Designing a minibinder against the Holliday junction resolvase RuvX

The target was the Holliday junction resolvase RuvX from Gammaproteobacteria.

Target sequence: MNKAQVVICFDYGTSKIGVCVGETVTGSANLLDVIDNDRFLADSLKIIFLEWRPDLCIVGEPESPSEDFKKGKKSFVNLIKTEFNLPIEYADETLSSQTVPKETSKHLLDSYSAKIIFEGWFNKK

Starting binder sequence: QSLKDKLKELLLAMSKLKDKEFEERKPEILEVLEEMAENGDEDAEEILSIVEIAFRMGNAEFFSGLLKKINQ

A model of the two together, with the target as the first chain:
């Protein structure tokens, strides 16, 4: 059995960013609190990265993003690479309808999207 | 009964519990994993790393996932 790596997966948004943490042996993941995409973003990321110490970050690739989205996501990715020195991989986001579990708290809906992104990434080869 | 069978039984039981309930069984599963490592089980450290993630996250899904992986 290979050593588990800890992965943090992001569903980037211009106002809010969904977050999950998972591991690479079983593909199990847990929702983390959604973070605000504001001037305190680096501080929010620092708290998350200090707690989980991930080996890799995954960022979703949506279809047909706006120019503001692209620009903001590029800055977000650069922040992770340069300030936190973490590698980034991209995962295609699914467009299929997904049933959100009944127990998913309203404030965690974006983080459930991040879990879906992670699961798609884990299930590829 | 083998240590691996004991581990599988514990993982199944813990996968059915909520956060605080499975925390109470932490000494049991750590004892089994420690004994497996002492007996030269090559997977014991990797299994421990996943189990520790499960306790940190409070999510029984990690125990179910681990059980599936061990049964492969």
């Amino acid at each position: 059995m290979n050593k588990a790596q800890v992965v943090i997966c992001f569903d980037y948004g211009t106002s809010k960013i969904g977050v999950c943490v998972g591991e690479t042996v079983t593909g199990s993941a847990n929702l983390l609190d959604v973070i605000d995409n504001d001037r305190f973003l680096a501080d929010s990321l620092k708290i998350i990265f200090l707690e989980w110490r991930p080996d890799l970050c995954i960022v979703g690739e949506p279809e047909s993003p706006s120019e503001d989205f692209k620009k903001g996501k590029k800055s977000f990715v650069n922040l992770i690479k340069t300030e936190f020195n973490l590698p980034i991989e991209y995962a295609d986001e699914t467009l299929s309808s997904q049933t959100v579990p009944k127990e998913t708290s309203k404030h965690l809906l974006d983080s459930y999207s991040a879990k879906i992104i992670f699961e798609g990434w884990f299930n590829k080869k | 009964q083998s240590l691996k069978d004991k581990l599988k039984e514990l993982l199944l039981a813990m996968s059915k519990l909520k956060d605080k309930e499975f925390e109470e069984r932490k000494p049991e599963i750590l004892e089994v994993l420690e004994e497996m490592a002492e007996n030269g089980d090559e997977d014991a450290e990797e299994i421990l790393s996943i189990v520790e993630i499960a306790f940190r996250m409070g999510n029984a899904e990690f125990f179910s996932g681990l059980l599936k992986k061990i049964n492969q």

Every structure and binding outcome described here was predicted by computation, and none was measured.

We began with I53->M in the binder's third helix. The starting design had no reliable pose, so I53 had no contacts to assign. Our model suggested that the change enhanced recognition of the target, and the variant became the parent sequence. M53 lay against target E23 and W52, where a long, flexible side chain probably fitted more easily than a branched one.

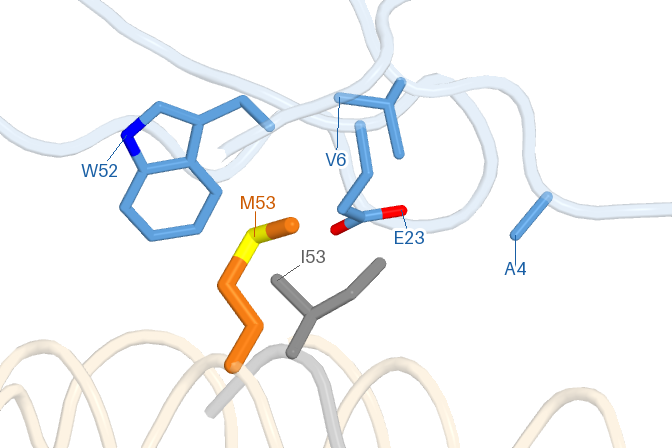
I53->M near target A4, V6, E23 and W52, with the old side chain gray, the new one orange and target residues blue. In every panel, a dashed line is a polar contact in that particular model; the discussion ignores those that don't recur across predictions.

Round two made M57->F, one helical turn along, where methionine had touched target V21, N30, L32 and W52. In this variant, predicted recognition improved, and we kept the change. F57 held all of these but L32, while binder I50 lost target A4. A rigid aromatic ring plausibly suited this largely hydrophobic patch.

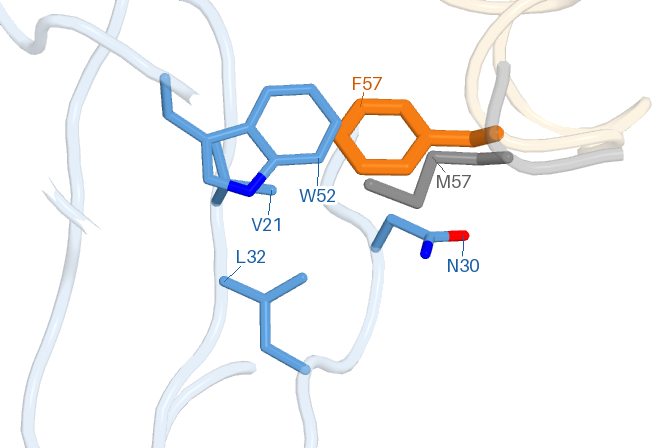
M57->F beside target V21, N30, L32 and W52.

Round three paired K18->S, in a loop without lasting target contact, with G65->A in helix 4, where glycine had grazed target T26 and S28. The computed affinity trailed that of the parent sequence, which stayed in place. The pose shifted, leaving A65 brushing target V25. Binder M53, R56 and F57 gained contacts, but D43 lost target M1 and E46 lost target K3. Loosening at the target's N-terminus may have been the cost, though neither change was isolated.

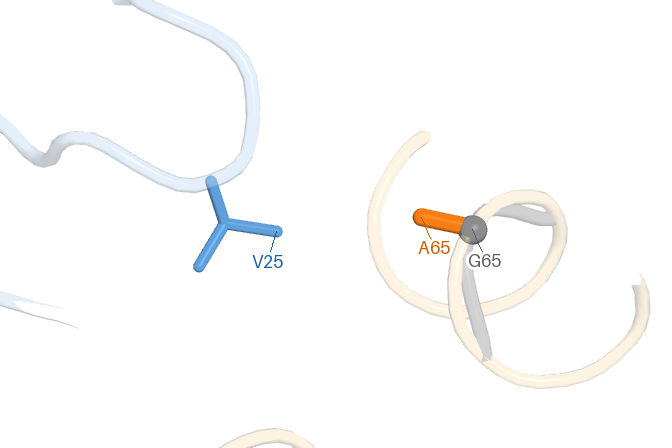
G65->A near target V25, with the old binder laid onto the new pose.

Round four combined D43->N, E46->F, L66->Y and I70->R. D43 had packed against target M1 and hydrogen-bonded to its backbone, while E46 had touched target M1 and K3 and bonded to the backbone of A4. L66 had rested on target T26, and I70 had grazed M1. This combination greatly worsened predicted binding and was dropped. No dependable pose remained, perhaps because so much had been altered around the target's N-terminus.

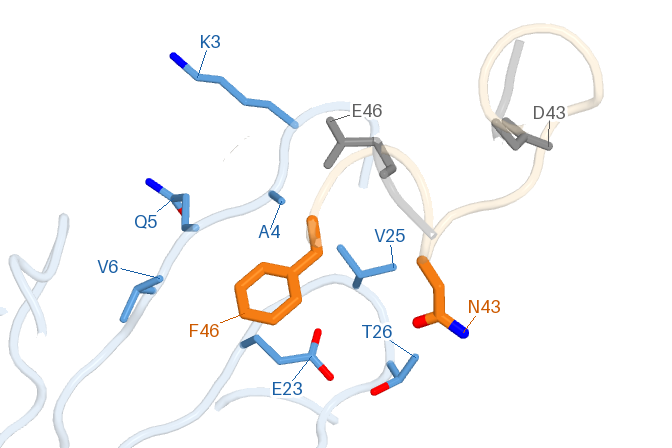
E46->F and D43->N, with target K3, A4, Q5, V6, E23, V25 and T26.

Round five brought E35->Q, E46->S, I50->V and L67->I. Binder E35 and L67 had made no steady target contact, E46 had lain along target M1, K3 and A4, and I50 had packed against target E23, V25 and T26. Our model suggested that the set enhanced recognition, and it became the parent sequence. S46 touched target M1 and hydrogen-bonded to the backbone of N2, V50 kept the isoleucine's partners, and binder K69 reached M1. Smaller side chains may have let helix 3 settle more comfortably, but the credit belonged to the set.

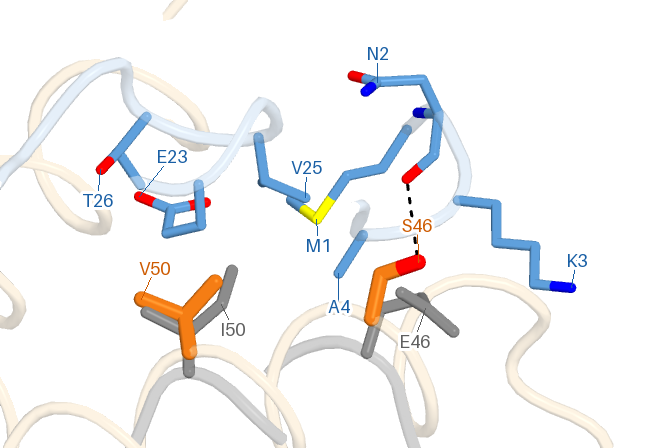
E46->S and I50->V, with target M1 through A4, E23, V25 and T26.

Round six tried M53->L, F57->Q, N59->T and K69->E. M53 had touched target E23, and F57 target V21, N30 and W52. The loop residue N59 had hydrogen-bonded to target N30, and K69 had rested on target M1. In this variant, modelled recognition was far poorer, so we retained the parent sequence. The binder could no longer be placed reliably. Replacing an aromatic ring with polar glutamine was one plausible cause among several.

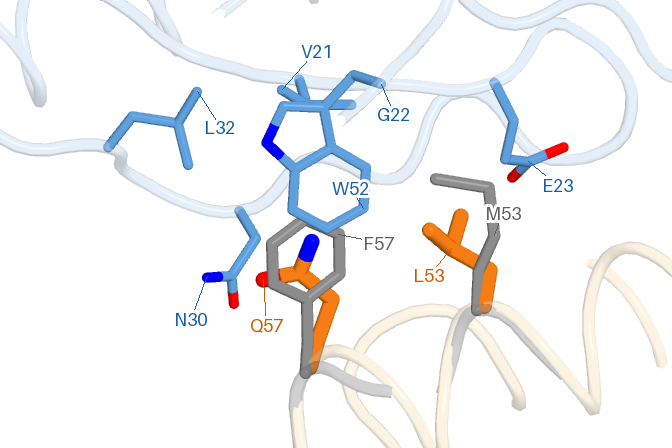
F57->Q and M53->L laid onto the earlier pose, near target V21, G22, E23, N30, L32 and W52.

Round seven made I70->K alone, near the end of helix 4, where isoleucine had only skimmed target M1. The predicted affinity fell far below that of the parent sequence, and the change was discarded. Again there was no trustworthy pose. So light a contact hardly explained this, and I70 may also have supported the binder's own helical packing.

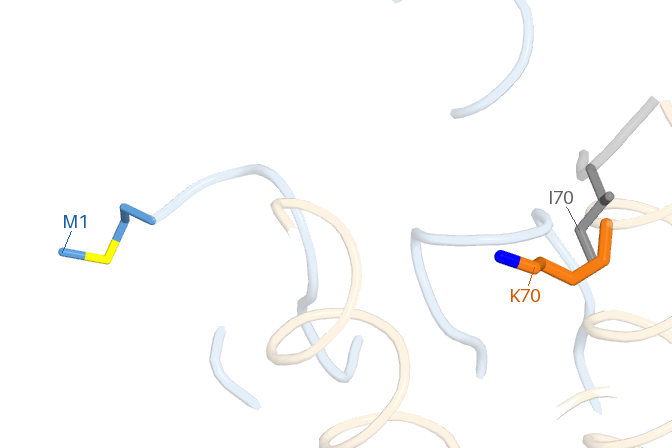
I70->K near target M1.

Round eight took up E52->R, at a position in the binder's third helix with no lasting target contact. This charge reversal sharply worsened computed binding and was set aside. R52 made no steady contact either, while binder M53 gained target G22 and V50 lost T26. These small shifts did not account for the outcome, although an altered charge balance might have.

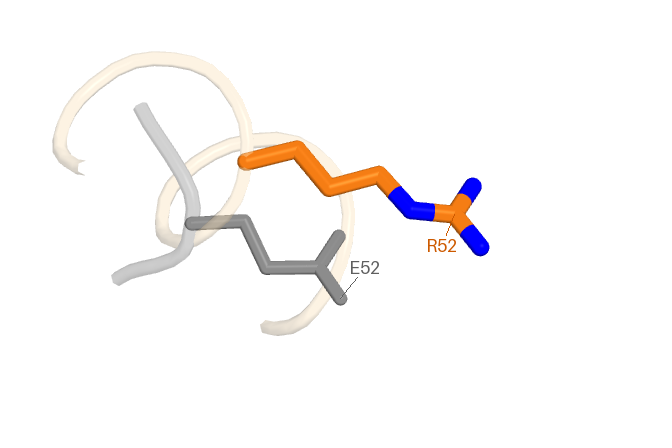
E52->R, with no target residue close enough to draw.

Round nine combined D19->G, S49->V and G65->A. The loop residue D19 had no steady partner on the target, S49 had grazed target A4, and G65 had grazed target T26 and S28. Our model suggested that these changes enhanced recognition, and all were carried forward. V49 packed against target A4 and E23, and A65 against T26. Binder S46, M53 and F62 picked up target A4, G22 and T26, respectively. The added packing apparently outweighed the losses, which included a hydrogen bond from N59 to target N30 and a salt bridge from E61 to target K115. G65->A had also appeared in round three, so its effect could not be judged apart from its companions and background.

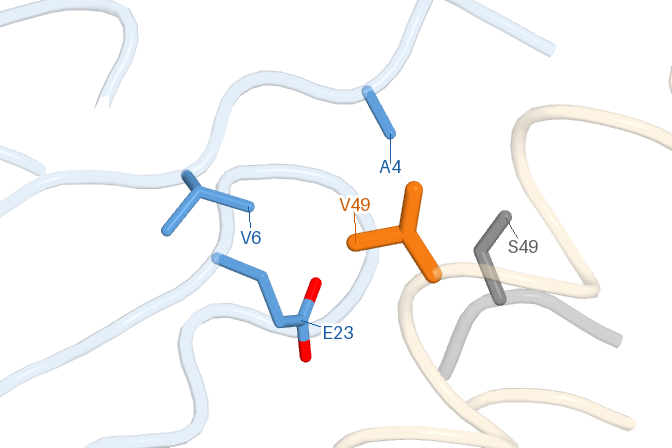
S49->V beside target A4, V6 and E23.

Round ten paired F57->S with A65->T. F57 had by then covered target V21, N30, L32 and W52, and A65 had rested on target T26. In this variant, predicted recognition was poorer, and the parent sequence stood. S57 reached only N30, and binder R56 lost its salt bridge to target E51. T65 gained a hydrogen bond to target S28, and N59 regained its bond to N30, but these probably could not repay the lost hydrophobic contact.

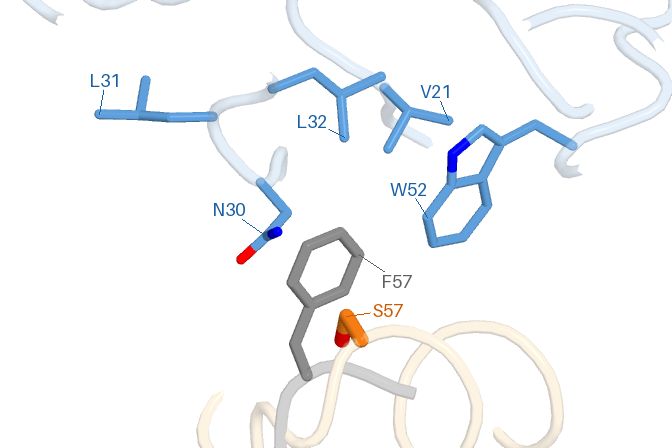
F57->S beside target V21, N30, L31, L32 and W52.

Round eleven made D43->W, replacing the aspartate that had touched target M1 and hydrogen-bonded to its backbone. The modelled affinity trailed far behind that of the parent sequence, and we dropped the change. W43 still touched M1, but the bond was gone, binder S46 and I47 lost their packing against M1, and S46 lost its packing against A4. The bulky ring seemed to disturb a site better served by a small hydrogen-bond acceptor.

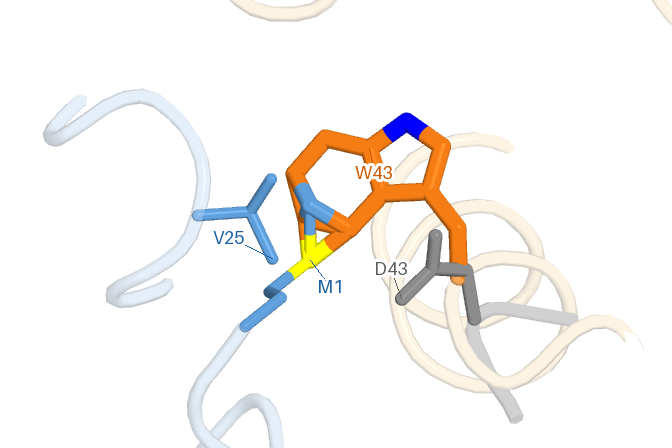
D43->W near target M1 and V25.

Round twelve turned to L33->I in helix 2, where leucine had no lasting contact with the target. This change left predicted binding about the same and was not adopted. I33 also stayed off the interface, as might be expected for so conservative a swap. Binder M53 gained target V21 and W52 without evident benefit.

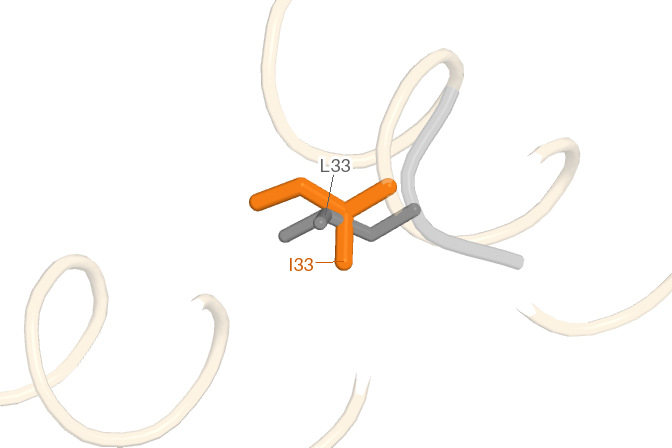
L33->I, with no target residue within drawing range.

Round thirteen tested I47->F in helix 3, where isoleucine had packed against target M1. Our model suggested that it hindered recognition, so the parent sequence was kept. F47 still touched M1, but binder D43 and S46 lost their hydrogen bonds to the backbone of target M1 and N2. Despite gains elsewhere, the larger ring probably crowded the target's N-terminus.

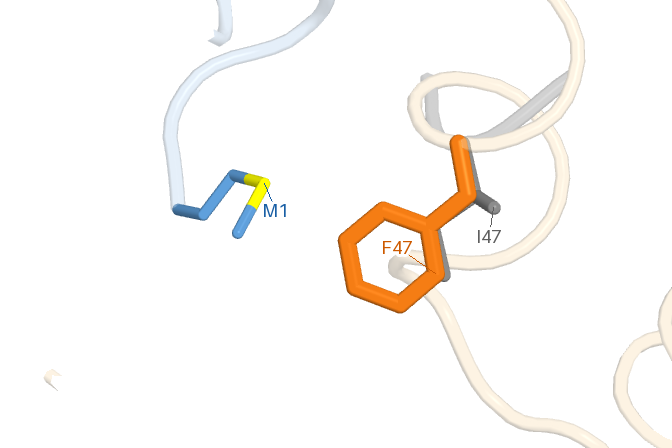
I47->F beside target M1.

Round fourteen introduced S46->F, F57->W and K69->F. S46 had touched target M1 and A4 and bonded to the backbone of N2 and A4. F57 had covered target V21, N30, L32 and W52, and K69 had rested on target V25. In this variant, computed recognition was far poorer, and the changes were discarded. F46 spread across target A4, Q5, V6, E23 and V25, W57 kept the same partners, and F69 added A4. However, the backbone bonds from position 46 vanished, and binder D43 and I47 let go of M1. Broader aromatic packing apparently could not replace that grip.

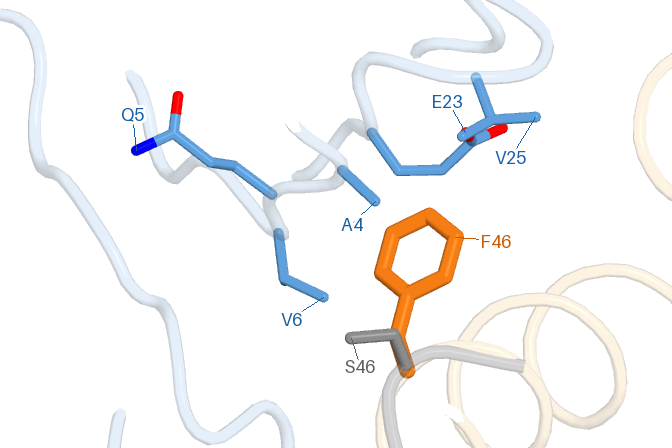
S46->F near target A4, Q5, V6, E23 and V25, with the old binder laid onto the new pose.

Round fifteen paired M53->R with L66->M. M53 had packed against target G22 and E23, and L66 had brushed target V25 and T26. The predicted affinity was far below that of the parent sequence, which we retained. No credible pose emerged. Arginine might have seemed a partner for E23, but burying its charge could have been costly, and L66->M may have contributed.

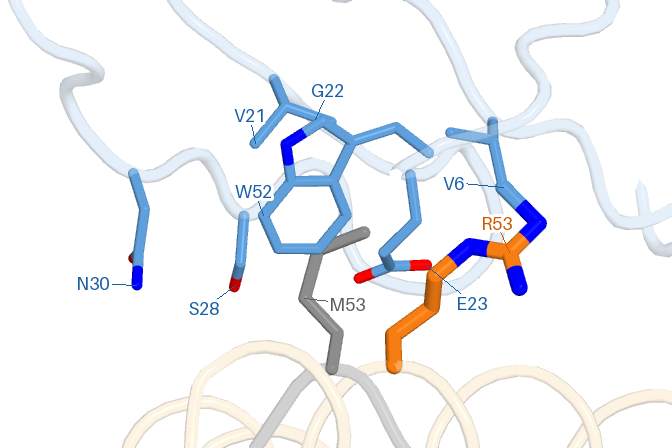
M53->R near target V6, V21, G22, E23, S28, N30 and W52.

Round sixteen made I70->A, shortening the side chain that had grazed target M1. This change greatly worsened modelled binding and was left behind. A70 had no steady target contact, binder S46 lost its packing against target A4, and F62 moved from target T26 to N30. Together with the lysine variant, this suggested that helix 4 needed hydrophobic bulk here, beyond what the light target contact implied.

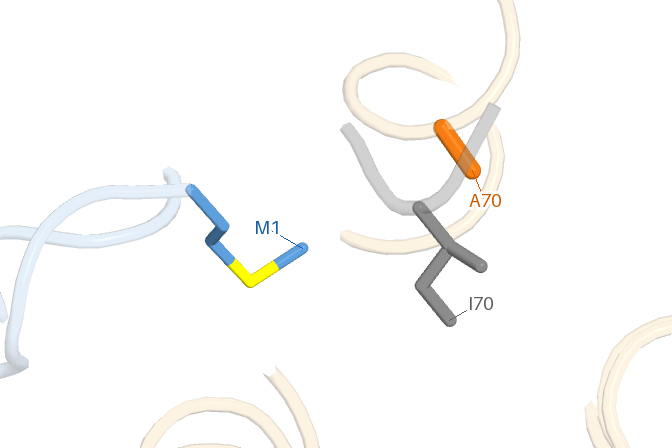
I70->A near target M1.

Round seventeen tried M53->H, where methionine had lain against target G22 and E23. Our model suggested that recognition was essentially unaffected, and methionine stayed. H53 touched target V6, E23 and W52. A flat, largely neutral ring seemed able to occupy this partly polar site about equally well.

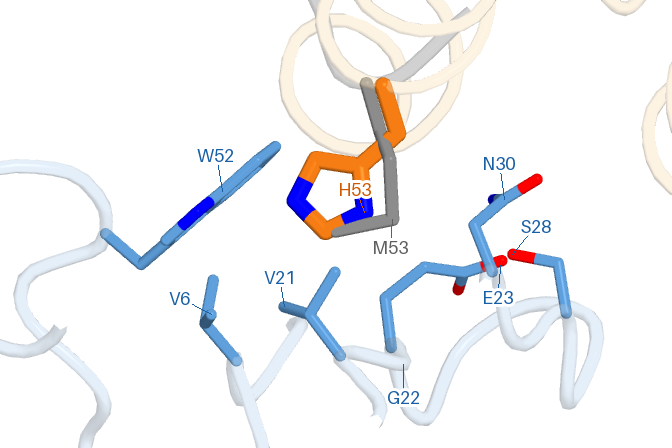
M53->H near target V6, V21, G22, E23, S28, N30 and W52.

Round eighteen combined L11->A in helix 1, which had no steady target contact, with F62->V in helix 4, where phenylalanine had touched target T26 and S28. In this variant, predicted recognition improved, and both changes were kept. V62 touched only T26, binder M53 gained target V21, and S46 lost its bond to target N2. The contacts offered no clear explanation, and either change could have been responsible.

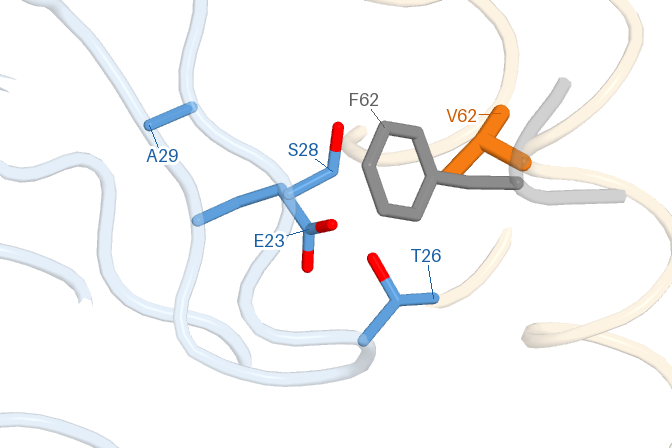
F62->V near target E23, T26, S28 and A29.

That variant was the best overall, with a confidently modelled interface and far better predicted binding than the start. It carried L11->A, D19->G, E35->Q, E46->S, S49->V, I50->V, I53->M, M57->F, F62->V, G65->A and L67->I.

Final binder sequence: QSLKDKLKELALAMSKLKGKEFEERKPEILEVLEQMAENGDEDAESILVVVEMAFRFGNAEVFSALIKKINQ

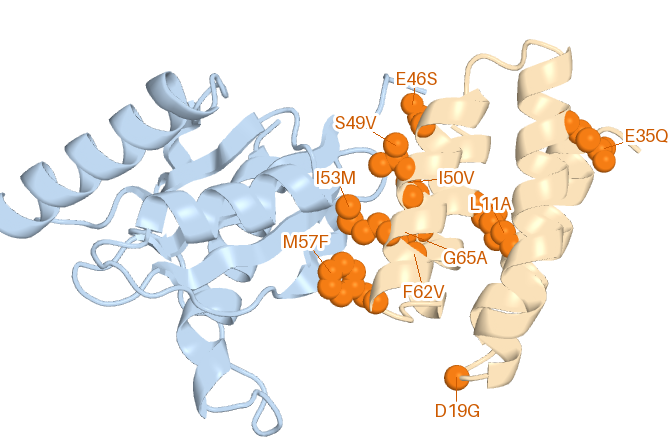
The final complex, with the target pale blue, the binder pale orange and side chains that differ from the start as orange spheres.

For this target, the predictions favored an interface carried mainly by the binder's third helix. At one end, small polar D43 and S46 hydrogen-bonded to the backbone of target M1 and A4, with aliphatic I47 resting on M1. In the middle, compact V49 met target A4, and V50 met target E23, V25 and T26. At the other end, methionine at 53 and phenylalanine at 57 covered the patch around target V21 and W52, with histidine tolerated at 53, while R56 formed a salt bridge with target E51. Helix 4 added small hydrophobic V62 and A65 against target T26, K69 against V25, and I70 against M1.

The predictions argued against aromatic bulk at binder positions 43 and 47, lysine or alanine at 70, and arginine at 52. Less certainly, because other changes accompanied them, they disfavored phenylalanine at 46, arginine at 53 and polar residues at 57. Overall, they favored a close fit that preserved the hold on the target's N-terminus over simply adding larger side chains.